# Nanobody design against a bacterial 4,5-dioxygenase

The target is a bacterial 4,5-dioxygenase: MKENSIITGFHAHVYYDTETRETAARIREGLGAIFEVKFGRWHDQPIGPHPQAMYQIAFSTNQFTQVVPWLMLNREGLDILVHPETGDDVTDHTAHSLWLGNKLNLNIDFLQRIKPNAS

Starting nanobody, numbered sequentially along the chain: EVQLLESGGGEVQPGGSLRLSCAASGFTFSENIMSWYRQAPGKQREWVSTITEDGSTQYAESVKGRFTISRDNAKNTLYLQMSSLRAEDTAVYYCARLYIEEDDGVPEYGEVWGQGTLVTVKP

Here is the predicted structure of the unmutated complex.
């Protein structure tokens, strides 16, 4: 049994394409107006394990019960990956993941290759 | 400044072969994970292959057994040997340096892309 205390934070990844980038911008602006979270860069090209464009949102464990329901209600049909940070990036993106909308096919082999430099 | 310059693209018949090169400068090439991506007309860019600093390789399922990624650290050059080419391999091929950086304490991907080289497999 793993304890929740190994979770140091959460990431959400908001996926979009050329036609839905404006929708992703509304989600980003709306969430940021309510919550103090950390937004990553816009990645308009697929990068790393991600099969399409996305940006990430980093938030703390005490924000989970507010941020995730807000995303559930306000994602406007976009797919969103939510995962914890435990130090095990592969498992966090697979067994530990939570998908809002459709589950996308992540490049897990990529995660296994580039994960290790936590230092 | 970091630069990646691809070359070696061209037209080829189905079943043919091409070797792509990517000349790298502006960073310590031997210490970096390097990748190839491709983008077919009207499609999103997709991952093709990655080679780690220690030489370990991974390939997208669609190219396994046909493509070979390699690196020459003395020449700061990344290669992609493509064989048994098919029409669906037609794309602009991009060399990529992908790394992890921290942005205000949050891990984030950093990326540098080349300008791309076109590979056309004739019908």
């Amino acid at each position: 049994m793993k304890e929740n205390s190994i979770i140091t934070g959460f990431h959400a990844h908001v996926y979009y394409d050329t036609e839905t980038r404006e929708t992703a911008a509304r989600i980003r602006e709306g969430l940021g107006a309510i919550f103090e979270v950390k937004f990553g860069r816009w990645h308009d090209q697929p990068i790393g394990p991600h099969p399409q464009a996305m940006y990430q949102i980093a938030f703390s464990t005490n924000q989970f019960t507010q941020v995730v329901p807000w995303l559930m209600l306000n994602r406007e049909g976009l797919d969103i990956l939510v995962h914890p940070e435990t130090g095990d990036d592969v498992t966090d993106h697979t067994a530990h993941s939570l998908w809002l909308g459709n589950k996308l096919n992540l490049n897990i082999d990529f995660l296994q290759r580039i994960k290790p430099n936590a230092s | 400044e970091v630069q990646l310059l691809e070359s070696g693209g061209g037209e080829v018949q189905p079943g043919g072969s091409l070797r792509l090169s990517c000349a790298a400068s502006g960073f310590t090439f031997s210490e970096n994970i390097m990748s190839w991506y491709r983008q077919a007309p009207g499609k999103q860019r997709e991952w093709v292959s990655t080679i780690t600093e220690d030489g370990s390789t991974q390939y997208a399922e669609s190219v396994k057994g046909r493509f070979t990624i390699s690196r020459d650290n003395a020449k700061n050059t990344l290669y992609l040997q493509m064989s048994s080419l098919r029409a669906e391999d037609t794309a602009v091929y991009y060399c990529a340096r992908l790394y992890i950086e921290e942005d205000d304490g949050v891990p984030e991907y950093g990326e540098v892309w080349g300008q791309g080289t076109l590979v056309t497999v004739k019908p």

All structures and changes in binding described here are computed, not measured.

1. Against the starting design, Pro107Lys wins on predicted binding. This CDR3 position keeps its backbone hydrogen bond to target Gln56, and lysine adds salt bridges to target Glu85 and Asp89. Pairing a positive charge with these acids plausibly explains the gain, although the pose also shifts and binder Gly105 gains a backbone hydrogen bond to target His11. This candidate becomes the incumbent.

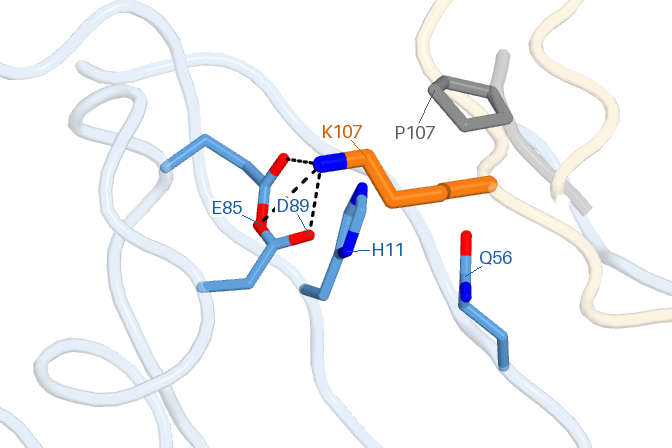
Pro107Lys, with the old side chain gray, the new one orange, and target His11, Gln56, Glu85 and Asp89 blue. These views use one predicted model apiece and draw its polar contacts as dashes; the text follows the consensus of the predictions, so the two can differ.

2. Should Gln58Asn and Val106Ile be adopted, the target is predicted to be held more weakly. In CDR2, residue 58 only grazes the target before and after. Residue 106 moves from target Lys38 to Gln56 and Ala58, and the shifted binder loses its hydrogen bond to target His11. Neither substitution can be blamed alone, and both are dropped.

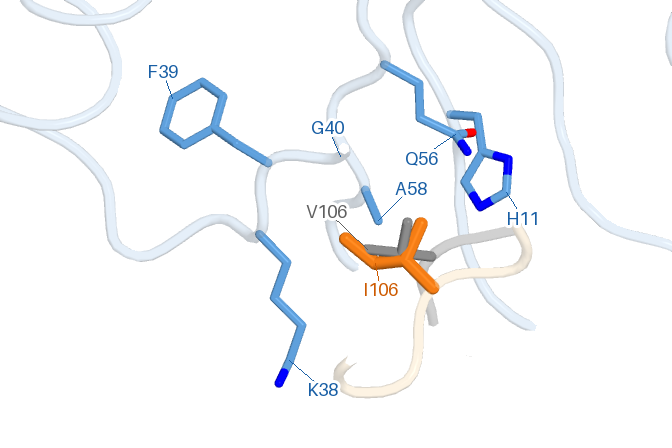
Val106Ile beside target Lys38, Gln56 and Ala58.

3. After Glu111His, the binder is expected to bind much more loosely. The CDR3 glutamate rests against target Ile47 and hydrogen-bonds to the backbone of target Gly48. Histidine may be unable to reproduce that arrangement, but the candidate cannot be placed reliably enough to tell. Glu111 stays.

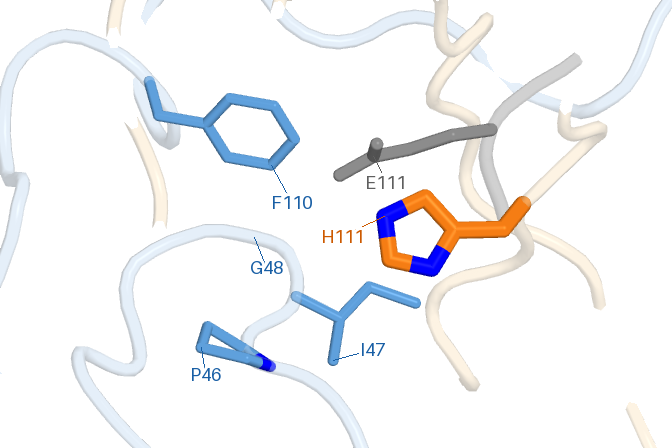
Glu111His near target Pro46, Ile47, Gly48 and Phe110.

4. Against the incumbent, Glu108Trp with Tyr109Phe loses on computed binding. Tryptophan lies across target Lys38 to Gly40 but gives up glutamate's hydrogen bonds to target His43 and the Arg41 backbone. Phenylalanine keeps target Pro49 and Ile114 and adds His50, while losing Gly48, Phe110 and Leu111. The new packing apparently fails to repay these CDR3 losses, though a shifted pose complicates the reading. Neither is kept.

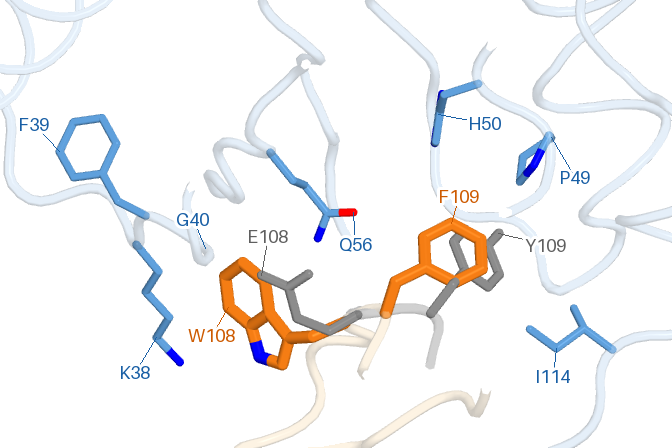
Glu108Trp and Tyr109Phe with target Lys38, Gly40, Pro49, His50 and Ile114.

5. Should Val106Leu be adopted, the target is expected to be held far more tightly. Valine reaches only target Lys38, whereas leucine also meets Phe39, Gly40, Gln56 and Ala58. The larger aliphatic side chain probably fills space that valine leaves open. Leu106 is carried forward.

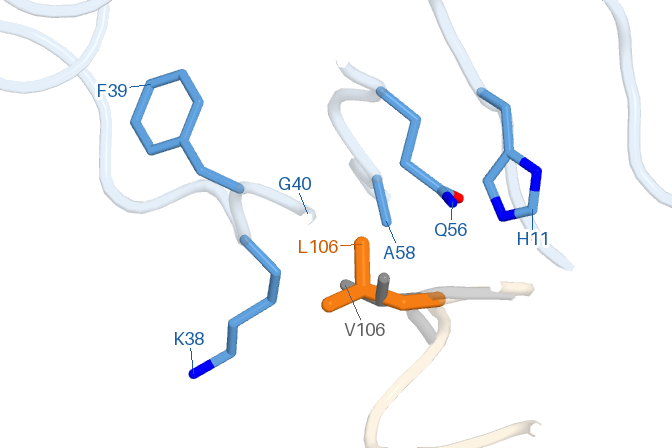
Val106Leu among target Lys38, Phe39, Gly40, Gln56 and Ala58.

6. After Gln58Ser and Glu101Tyr, the binder is predicted to bind far more loosely. Serine retains only a faint contact with target Arg113, while tyrosine in CDR3 settles against target Arg41, which glutamate merely skims. The pose shifts, separating binder Trp47 from target Arg113 and breaking the hydrogen bond to target His11. Removing an acid near an arginine may contribute, but the effects are not separable. The incumbent stands.

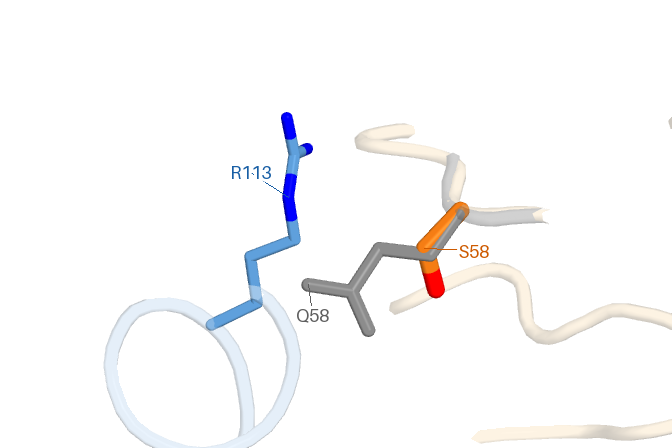
Gln58Ser near target Arg113, with the old binder laid onto the new pose.

7. Against the incumbent, Gln58Asn alone loses heavily on predicted binding. Glutamine brushes target Arg113, Pro116 and Asn117, and asparagine sits more firmly against Arg113. Elsewhere, binder Lys107 loses its packing against target Glu85, and binder Glu111 its hydrogen bond to target Gly48. The cost may therefore be indirect, since the local contacts do not explain it. The candidate is set aside.

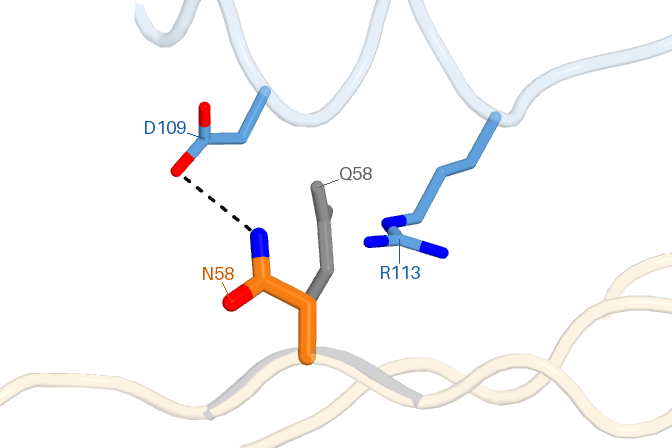
Gln58Asn near target Asp109 and Arg113, with the old binder superimposed on the new pose.

8. Should Glu111Phe be adopted, the modelled hold on the target is much weaker. The ring still touches target Ile47 but cannot make glutamate's hydrogen bond to the Gly48 backbone. The binder shifts, and its Leu106 loses target Phe39. As with histidine, an aromatic ring seems a poor replacement for this flexible acid, so Glu111 remains.

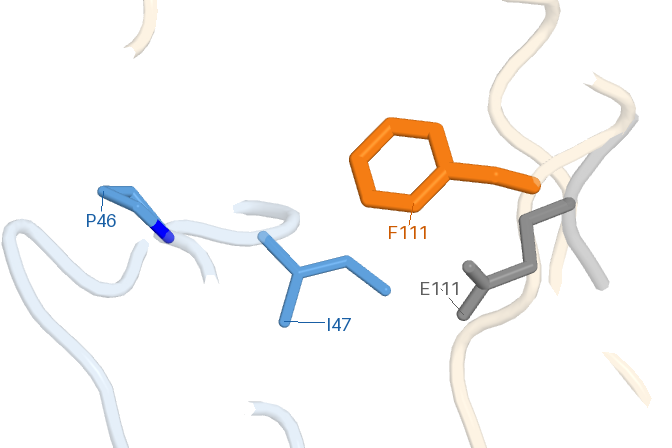
Glu111Phe beside target Pro46 and Ile47, with the old binder laid onto the new pose.

9. After Asp104Asn and Tyr109Thr, the binder is expected to bind much more loosely. Neutral asparagine forfeits a CDR3 salt bridge to target Lys38. Tyrosine spans target Gly48, Pro49, His50, Phe110, Leu111 and Ile114, of which the small threonine reaches only Phe110. Either loss could matter, and both substitutions are discarded.

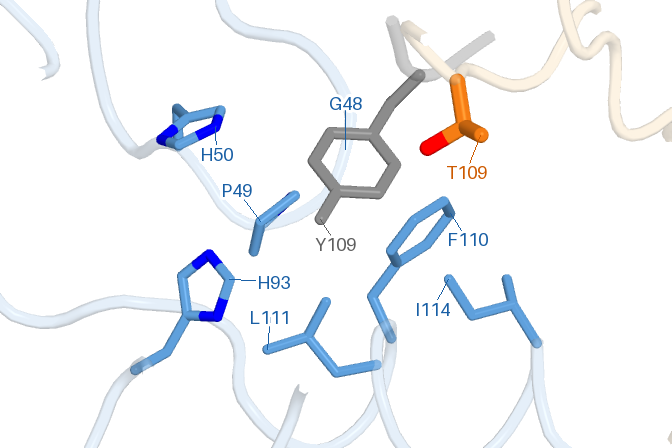
Tyr109Thr with target Gly48, Pro49, His50, Phe110, Leu111 and Ile114.

10. Against the incumbent, Gln58Leu with Leu98Lys loses on modelled binding by a wide margin. No dependable pose emerges, so the new contacts are unknown. Binder Leu98, in CDR3, lies against target Phe110, where burying a charge could be costly, but the loss of the polar amide at position 58 may also count. Neither is adopted.

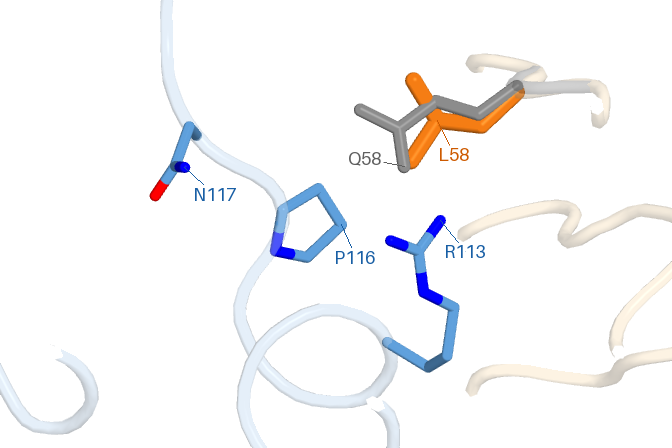
Gln58Leu near target Arg113, Pro116 and Asn117, with the candidate laid onto the earlier design's pose.

11. Should Leu106Ile and Lys107Pro be adopted, the target is predicted to be held far more weakly. The candidate's placement is too uncertain to show whether isoleucine keeps leucine's packing. Proline, however, cannot form lysine's salt bridges to target Glu85 and Asp89, a plausible cost given candidate 1. The incumbent is unchanged.

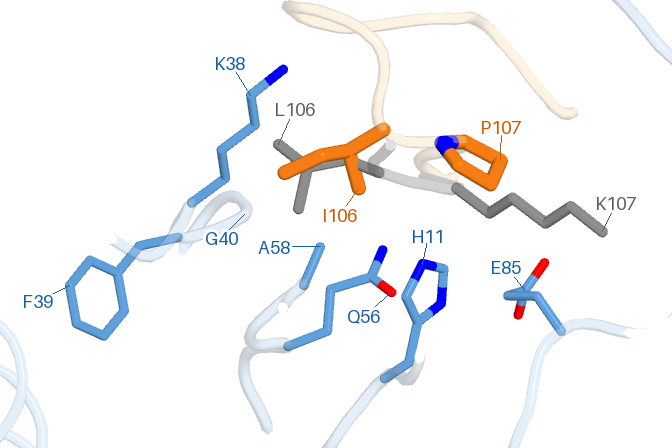
Leu106Ile and Lys107Pro with target His11, Lys38, Gln56, Ala58 and Glu85.

12. After Gln58Asn and Gly110Glu, the binder is predicted to bind more tightly. Asparagine now hydrogen-bonds to the backbone of target Arg113, and nearby binder Ser56 engages target Pro116 and Asn117. In CDR3, a glycine that scarcely reaches the target gives way to a salt bridge with target Arg41. Because Gln58Asn alone fares badly on the same incumbent, Gly110Glu appears to turn the result, though whether asparagine helps alongside it is untested. Both are carried forward.

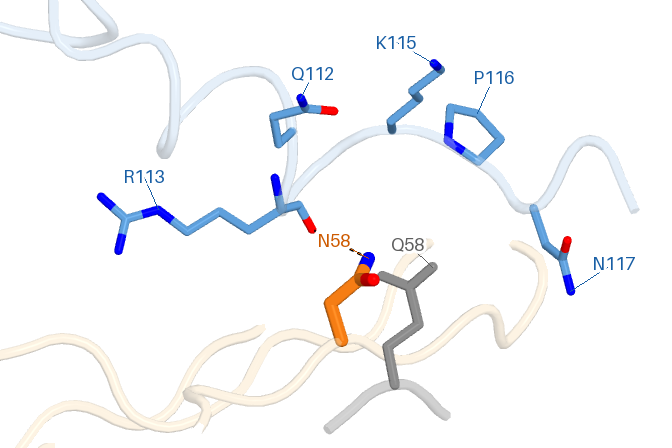
Gln58Asn beside target Arg113, Pro116 and Asn117.

13. Against the incumbent, Leu106Ile roughly ties on predicted binding. Both isomers contact target Lys38, Phe39, Gly40, Gln56 and Ala58, suggesting that size matters more here than branching. This also points toward the accompanying substitutions as the trouble in candidates 2 and 11, although the backgrounds differ. Leucine stays.

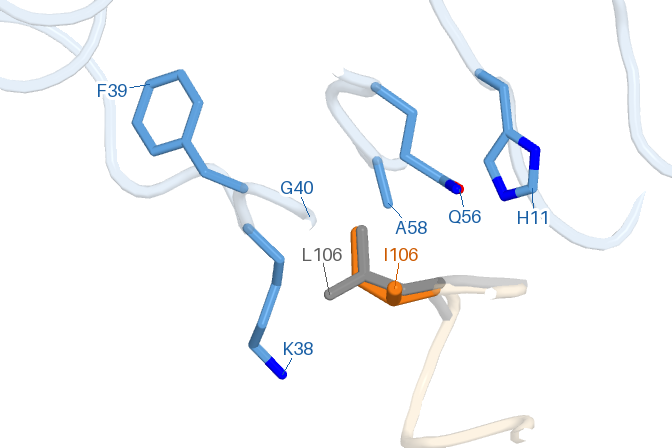
Leu106Ile among target Lys38, Phe39, Gly40, Gln56 and Ala58.

14. Should Glu108Tyr be adopted, the target is expected to be held more weakly. Tyrosine leans on target Gly40 and Arg41 but loses the hydrogen bonds to the Arg41 backbone and His43. A restored salt bridge from binder Asp104 to target Lys38 does not make up the difference. As with tryptophan, bulk seems no substitute for polar pairing, and Glu108 is retained.

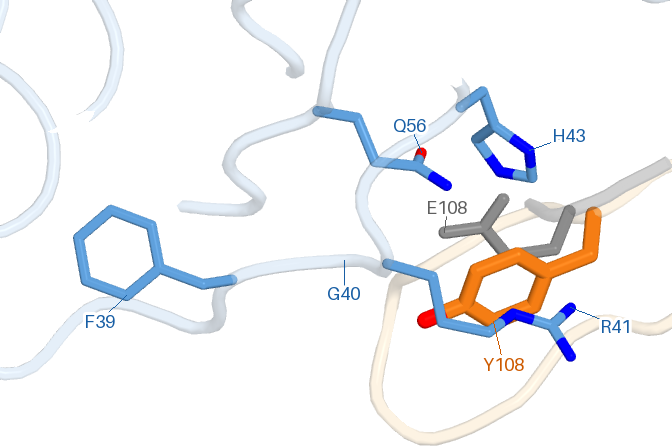
Glu108Tyr with target Gly40, Arg41, His43 and Gln56.

15. After Gly105Tyr, the binder is expected to bind about as before. Its hydrogen bond to target His11 comes from the backbone and survives the substitution. The ring adds no steady contact, which may explain the tie. The incumbent keeps glycine.

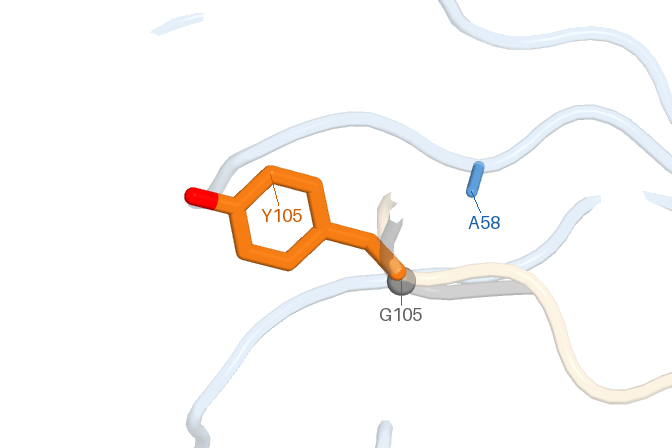
Gly105Tyr near target Ala58.

16. Against the incumbent, Glu31Asp with Glu53Arg wins on computed binding. Neither position, in CDR1 and CDR2 respectively, makes lasting contact with the target before or after, so contacts do not explain the gain. The binder becomes less negative, and a longer-range electrostatic effect is possible but unproven. Both substitutions are kept.

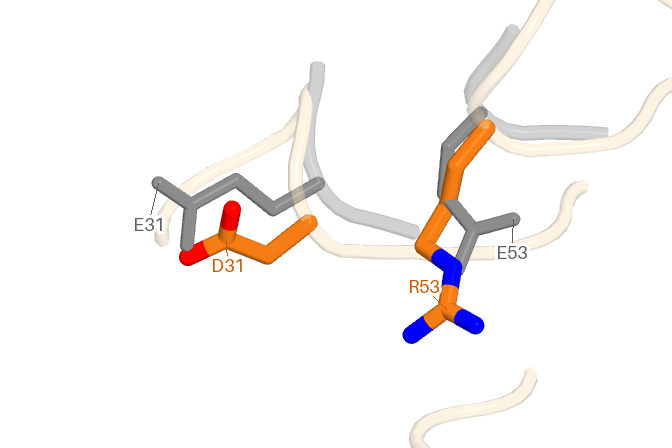
Glu31Asp and Glu53Arg, with no target residue close enough to draw.

The best design is candidate 16, which carries Glu31Asp, Glu53Arg, Gln58Asn, Val106Leu, Pro107Lys and Gly110Glu. It is predicted to bind far better than the starting nanobody, and its interface is modelled with confidence.

Final sequence: EVQLLESGGGEVQPGGSLRLSCAASGFTFSDNIMSWYRQAPGKQREWVSTITRDGSTNYAESVKGRFTISRDNAKNTLYLQMSSLRAEDTAVYYCARLYIEEDDGLKEYEEVWGQGTLVTVKP

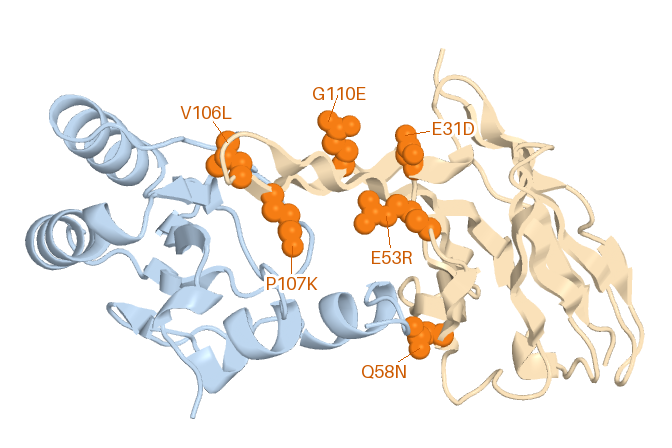
The final complex, with the target pale blue, the binder pale orange and side chains that differ from the start as orange spheres.

The predictions favor an interface carried mainly by CDR3. Binder position 106 suits leucine or isoleucine, lying between target Lys38 to Gly40 and the strand bearing Gln56 and Ala58. Position 107 suits a lysine facing target Asp89. Glutamates at binder positions 101, 108 and 110 surround target Arg41, with Glu108 also bonding to target His43 and Gln56. Binder Leu98 and Tyr109 supply aliphatic and aromatic cover for target Phe110 and its surroundings. In CDR2, Ser56 and Asn58 offer polar groups to the target backbone at Asn117 and Arg113, but Asn58 is favored only together with binder Glu110.

The predictions argue against aromatic residues at binder positions 108 and 111, even though Glu111 has no steady contact in the final model. On weaker evidence from paired substitutions, they also discourage a charge at 98, a small side chain at 109, and removing the acids at 101 or 104.